# Minibinder replacements against a DUF4160 domain-containing protein

The target is a DUF4160 domain-containing protein from Pseudomonadota.

Target sequence: MVTIYRAHGMRFVIYTHDHEPPHVHVLGNGELKVALSPDGALPQLIYAIGMKAADRRRAMDVVLERQAAFMTHWRSIHGDEE

Starting binder: NKFSKEQLKAMFEEVREPPLEAIEAVREVEAELGEELSDEESKEIIIELLRKDKEMQEFLKKNGISAEEFADFIVWYMR

This is the structural model for those sequences.
């Protein structure tokens, strides 16, 4: 896995053995899996394990704010040549 | 074979929540070791947990999904 960002005591990571759609994992006191949405649309929570509601909100805010950069990271790591 | 990963994803997301206990169990072992588990190590943990979950066993049987197919799916899904 690749850590692409850190905030609020959480790590934002991409696994190299992922599949579409583009997404990130948030690791802290628990885990989120979050789908990245194009064109500034809201990110979509795929699943949550053990993370407190306040940390989930902080994490989702970070993903929304940095979503374009995270999408670029995901595409770079997964090497879609198109 | 049987079902694609995308078909299994749709089945679990539409009918029932993903078995997050299995994902959590694998992640806890990875955290203790400080490294990612192999696919085979992860599947062993998942299959062992499945033996204690009668509702999931019945769902899998009803839909023709083997324990190994389920474990392969979870390993794929948690990445």
């Amino acid at each position: 896995m690749v850590t692409i960002y850190r905030a609020h005591g959480m790590r934002f990571v991409i696994y190299t053995h992922d599949h579409e759609p583009p997404h990130v994992h948030v690791l802290g006191n628990g885990e989120l899996k979050v789908a990245l949405s194009p064109d500034g649309a809201l990110p979509q929570l795929i699943y949550a394990i053990g993370m407190k509601a306040a940390d989930r909100r902080r994490a989702m805010d970070v993903v929304l704010e940095r979503q374009a950069a995270f999408m670029t990271h995901w595409r770079s790591i997964h090497g879609d040549e198109e | 074979n049987k079902f694609s990963k995308e078909q299994l994803k749709a089945m679990f997301e539409e009918v029932r929540e993903p078995p997050l206990e299995a994902i959590e169990a694998v992640r806890e072992v990875e955290a203790e070791l400080g490294e990612e588990l192999s696919d085979e190590e992860s599947k062993e943990i998942i299959i062992e947990l499945l033996r204690k979950d009668k509702e999931m066993q019945e769902f899998l049987k009803k839909n023709g999904i083997s324990a190994e197919e389920f474990a392969d799916f979870i390993v794929w899904y948690m990445r």

All structures and binding outcomes here are computed predictions, not measurements.

## E36→P + D53→S + Y77→M

Binder E36 hydrogen-bonds to the target's M1 backbone and rests against target Y15. Binder Y77 lies against target I46 and Y47, its backbone bonding to target K33, while D53 makes no steady contact.

With these replacements, the binder is predicted to bind less avidly, so the starting design remains the current lead. P36 loses both contacts and M77 keeps only the backbone bond; either loss could be responsible.

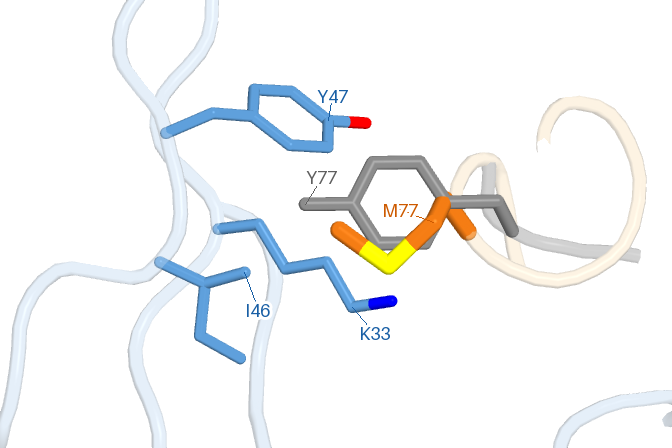
Y77→M beside target K33, I46 and Y47, with the old side chain gray, the new one orange and target residues blue. Dashes in these pictures mark polar contacts in a single prediction; the text counts only contacts that most of the models share.

## E55→R + Y77→L

Binder E55 has no stable target partner, whereas Y77 covers target I46 and Y47.

Engineered into the current lead, the pair loosens predicted binding and is dropped. L77 still reaches target K33 and Y47 but not I46, and binder R27 loses its hydrogen bond to target Y15. These losses may matter, as may the charge reversal.

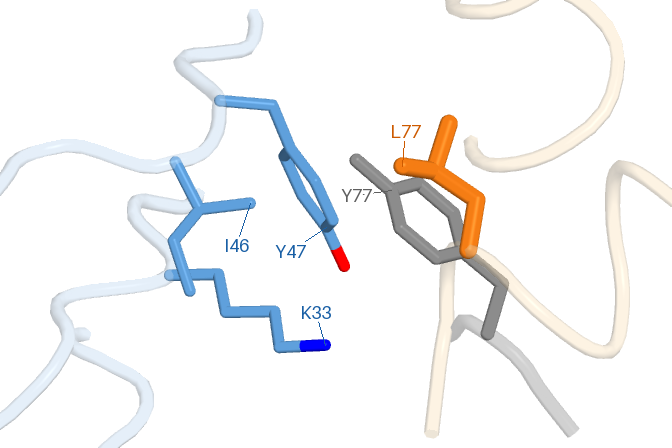
Y77→L beside target K33, I46 and Y47.

## L20→M + R27→I

Binder L20 touches target Y47 and I49. Binder R27 hydrogen-bonds to target Y15 and forms a salt bridge with target E31.

Prediction places this variant below the current lead. M20 keeps leucine's contacts, and I27 leans on target E31 and I49. Isoleucine cannot supply arginine's charge or side-chain hydrogen bonds, which is the likelier cost.

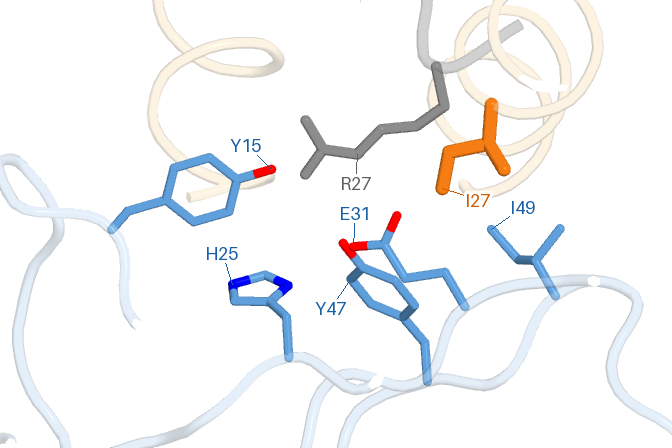
R27→I among target Y15, H25, E31, Y47 and I49.

## E24→L + A31→E + Y77→L

Binder E24 sits against target I49 and Y77 against target I46 and Y47, while A31 has no steady contact.

As a result of these replacements, predicted affinity is gained, and the variant becomes the current lead. In a shifted pose, L24 meets target G30 and I49, binder E31 forms a salt bridge with target R11, and L77 retains target K33 and Y47. Binder R27 gains a hydrogen bond to target H25, and E36 one to the target's T16 backbone.

A nonpolar partner for target I49 and a new charge pair are plausible causes. Y77→L has also appeared in a losing variant, and no replacement is isolated.

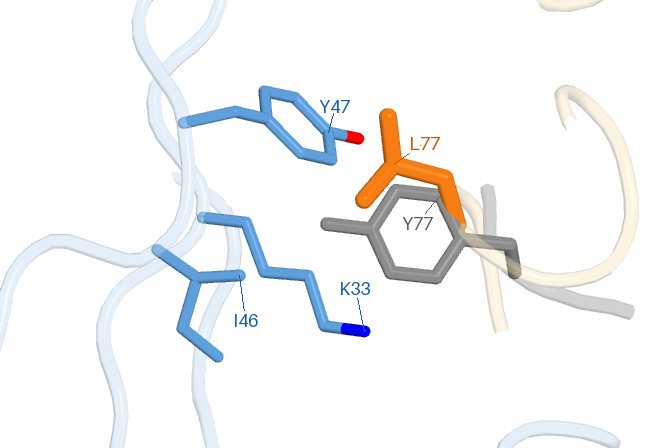
Y77→L with target K33, I46 and Y47.

## Q7→E + I65→V

Neither Q7 in the binder's first helix nor I65 in a loop steadily touches the target.

With this pair, the binder is expected to bind much as before, and the current lead stays. The new residues also lack contacts, which probably explains the tolerance.

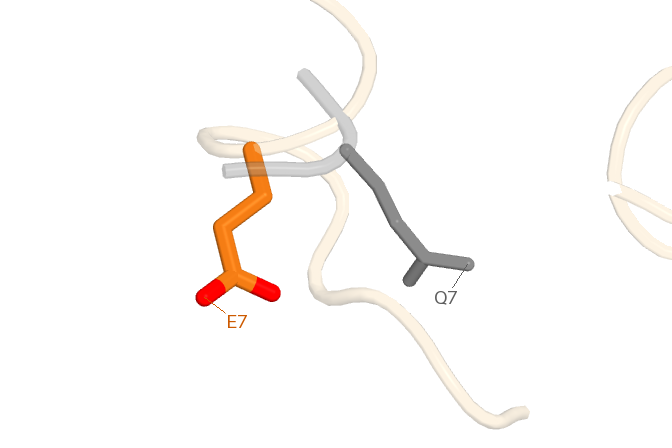
Q7→E, with the old binder laid onto the new pose and no target residue nearby.

## L20→A + E36→D + M78→R

Binder L20 touches target I49, and M78 grazes target D18, H25, K33 and Y47. Binder E36 hydrogen-bonds to the backbone of target M1, T16 and H17.

Built into the current lead, these replacements greatly loosen predicted binding and are discarded. No reliable pose emerges. Aspartate may be too short to reach the target backbone, though the other changes could also contribute.

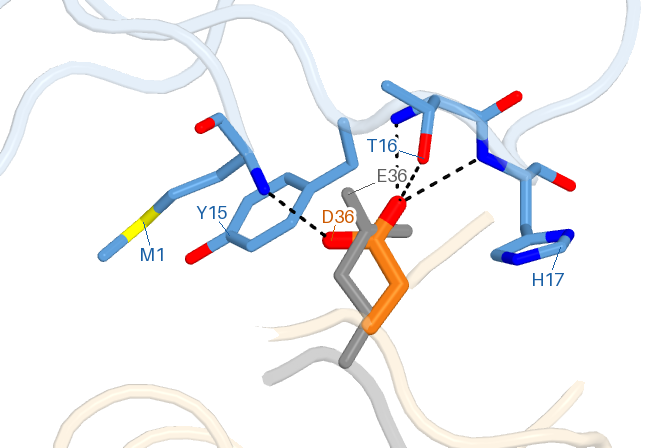
E36→D with target M1, Y15, T16 and H17.

## R27→I + E36→G

Binder R27 engages target Y15, H25 and E31, while E36 holds target M1 and the Y15–H17 loop.

The calculation puts this variant far below the current lead and cannot place it with confidence. Removing two polar anchors together probably leaves too little to orient the binder.

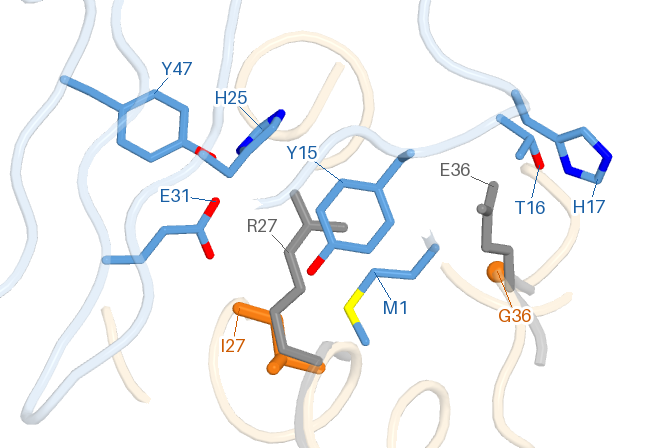
R27→I + E36→G laid onto the earlier pose, with target M1, Y15, T16, H17, H25, E31 and Y47.

## R16→E + E35→R

Binder R16, in the second helix, and E35, in the following loop, have no steady target contacts.

These two charge reversals bring a gain in predicted affinity and are carried forward. Neither new residue finds a stable partner, so the contacts do not explain the gain.

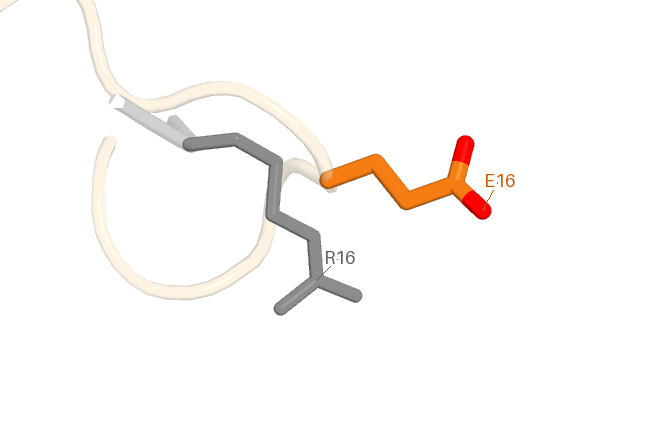
R16→E, with the old binder overlaid on the new pose and no target residue in range.

## L20→G + L50→F

Binder L20 rests on target I49, while L50 in the third helix has no lasting contact.

With this pair, the binder is predicted to bind more avidly, and it becomes the current lead. G20 only brushes target I49, and F50 has no steady partner. However, binder K9 now hydrogen-bonds to the target's I46 backbone, and F12 meets target Y47. Removing leucine's bulk may let the first helix approach.

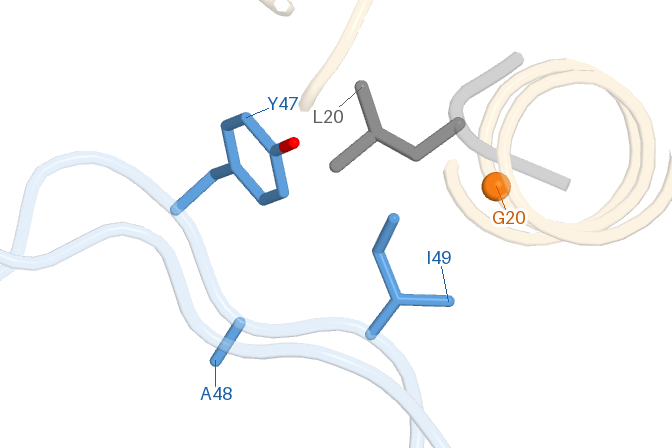
L20→G beside target Y47, A48 and I49.

## V15→D + K54→P

Binder V15, in a loop, and K54, in the fourth helix, make no persistent target contact.

Introduced into the current lead, the pair weakens modelled binding and is dropped. Neither new residue engages the target, but binder K9 loses its bond to target I46. A new charge or a helical proline might disturb the binder's shape.

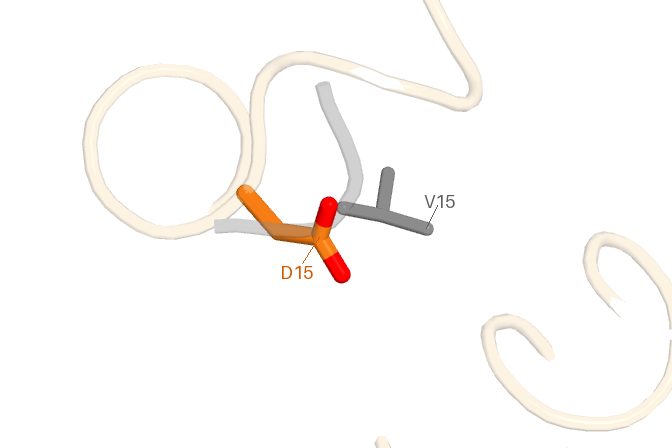
V15→D, with no target residue nearby.

## D53→N + E55→R

Binder D53 and E55 lie around the start of the fourth helix, without steady target partners.

Prediction ranks this variant far below the current lead. The new residues add no contacts, and binder K9, F12 and L24 let go of target I46, Y47 and G30, respectively. The effect seems indirect. Both variants containing E55→R fare worse, although it is never tested alone.

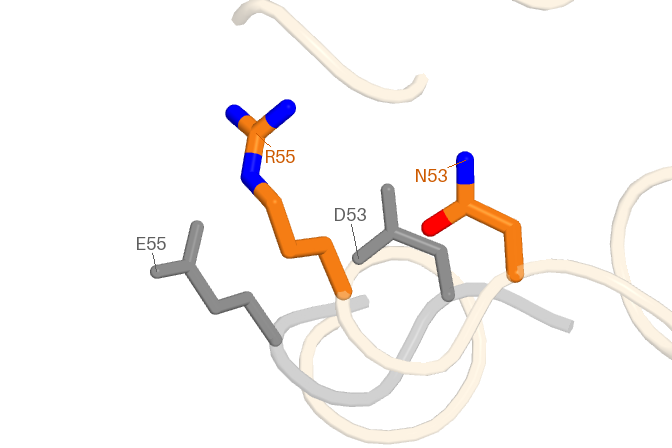
D53→N + E55→R, with no target residue close enough to draw.

## L24→R + E36→P

Binder L24 lies against target G30 and I49, and E36 bonds to target M1, T16 and H17.

As a result of this pair, much predicted affinity is lost, and the current lead stands. The pose shifts: R24 turns to target N29, P36 touches only target H17, and binder L77 loses its bond to target K33. Proline cannot reproduce glutamate's hydrogen bonds, and arginine probably suits the nonpolar patch poorly.

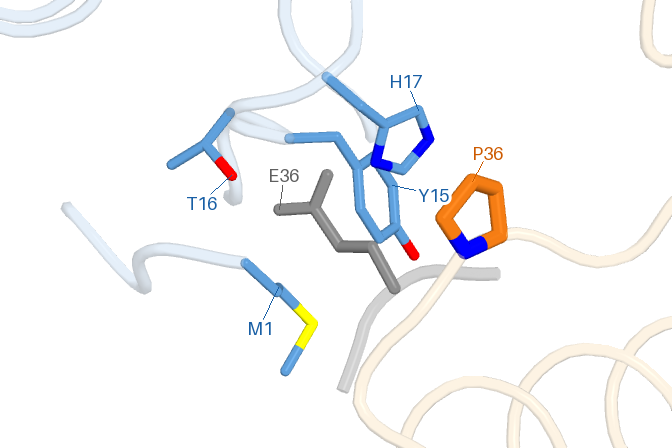
E36→P with target M1, Y15, T16 and H17.

## L24→T + E31→D + R79→W

Binder L24 covers target G30 and I49, and binder E31 pairs with target R11. The terminal R79 touches target D18 and bonds through its backbone to target K33.

With these replacements, the binder is expected to bind far less avidly, so none is kept. T24 scarcely reaches target I49 and D31 loses the salt bridge, suggesting that both are too short. W79 spreads over target Y15, H17 and D18, apparently without compensating.

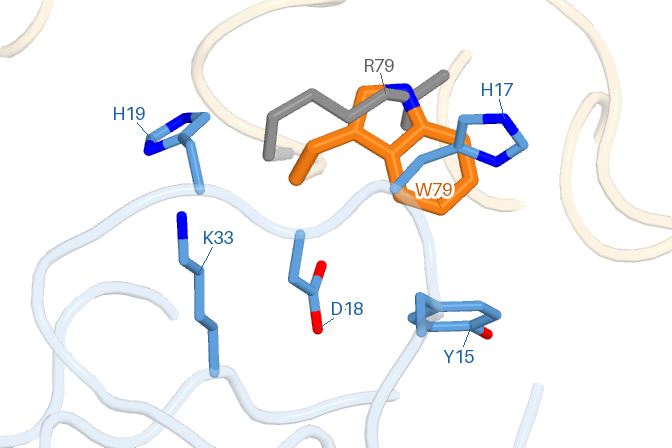
R79→W among target Y15, H17, D18, H19 and K33.

## I23→A + E36→L

Binder I23 touches target I49, while E36 grips target M1 and the Y15–H17 loop.

Engineered into the current lead, the pair sharply loosens computed binding and is rejected. No dependable pose results. Leucine's side chain cannot accept hydrogen bonds and alanine offers less nonpolar surface, so both may contribute.

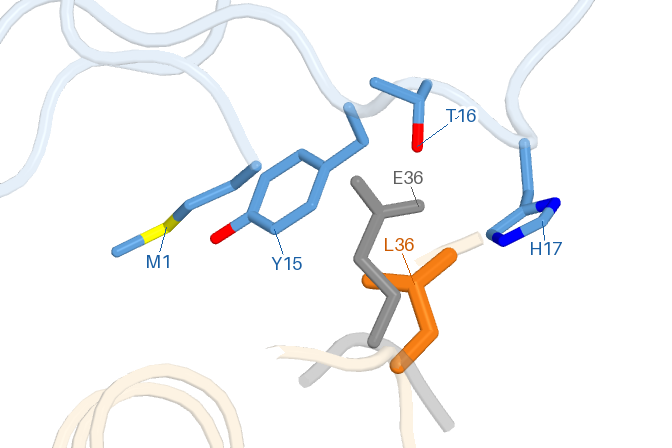
E36→L with target M1, Y15, T16 and H17.

## P19→A + S42→M

Binder P19 and S42, in the second and third helices, have no steady target contacts.

Modelling places this variant above the current lead, which it replaces. Neither new residue engages the target. Binder E36 and R79 gain packing against target H17, and R79 forms a salt bridge with target D18, while I23 leaves target I49. Alanine and methionine both favor helices and may adjust how the binder sits.

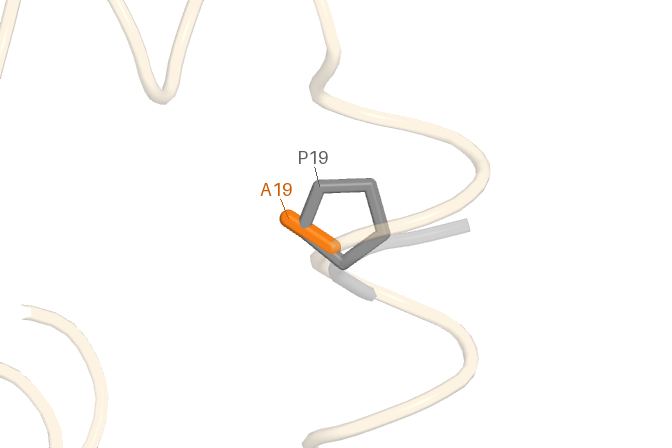
P19→A, with no target residue in range.

## E40→K + Q57→M

Binder E40 and Q57, in the third and fourth helices, lack stable target partners.

Predicted affinity is essentially neither gained nor lost, and the pair is not adopted. K40 and M57 likewise make no steady contact, consistent with tolerant positions.

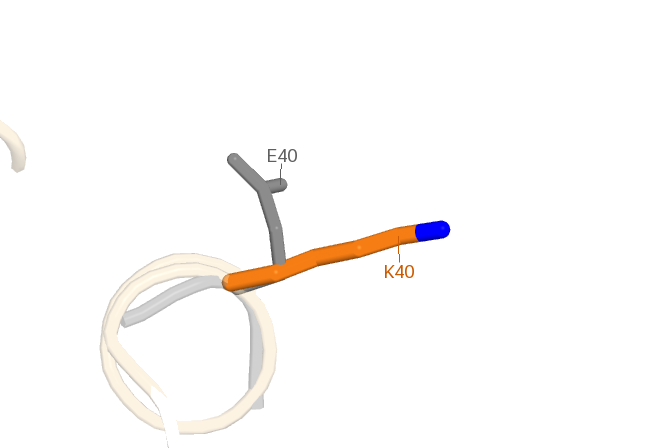
E40→K, with no target residue nearby.

## E6→A + Q57→M

Binder E6, in the first helix, has no lasting target contact, and neither does Q57.

With this pair, the binder is expected to bind about as before, leaving the current lead in place. Neither replacement creates a contact, the likely reason little changes.

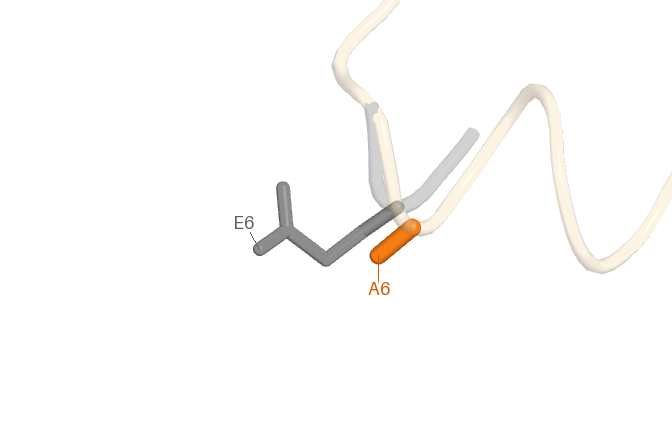
E6→A, with no target residue close enough to draw.

## The final design and what the target favors

The best design is the P19→A + S42→M variant, which also inherits R16→E + L20→G + E24→L + A31→E + E35→R + L50→F + Y77→L. It is predicted to bind far better than the start, with a confidently modelled interface.

Final binder: NKFSKEQLKAMFEEVEEPAGEAILAVREVEEELGRELSDEEMKEIIIELFRKDKEMQEFLKKNGISAEEFADFIVWLMR

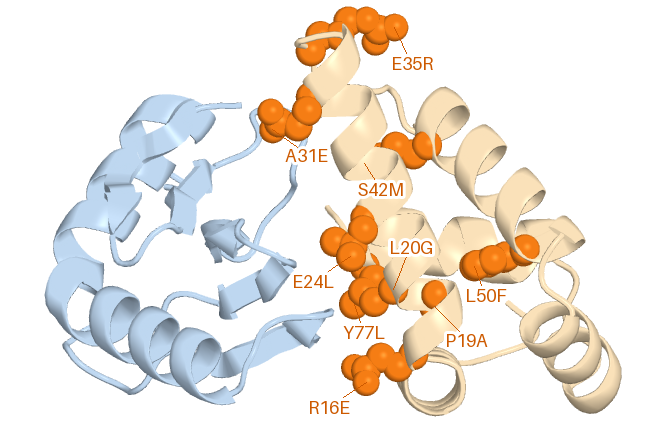
The final complex, with the target pale blue, the binder pale orange and side chains that differ from the start as orange spheres.

The predictions favor glutamate at binder position 36, bonding to the backbone of target M1, T16 and H17, and arginine at 27, engaging target Y15, H25 and E31. Every variant replacing either fares worse, though always alongside other changes. They also favor long charged side chains at binder 31 and 79: glutamate for target R11 and arginine for target D18.

Around target Y47 and I49, the preferred design offers nonpolar F12, L24 and L77, with E16 also touching and glycine leaving room at 20. Binder K9 bonds to the target's I46 backbone, while the backbone of binder residues 76–79 bonds to target H19, H25 and K33.

The predictions argue against shortening the glutamates at binder 31 and 36, or placing arginine or threonine at 24. Positions without contacts also need care, since V15→D + K54→P and D53→N + E55→R both reduce predicted binding.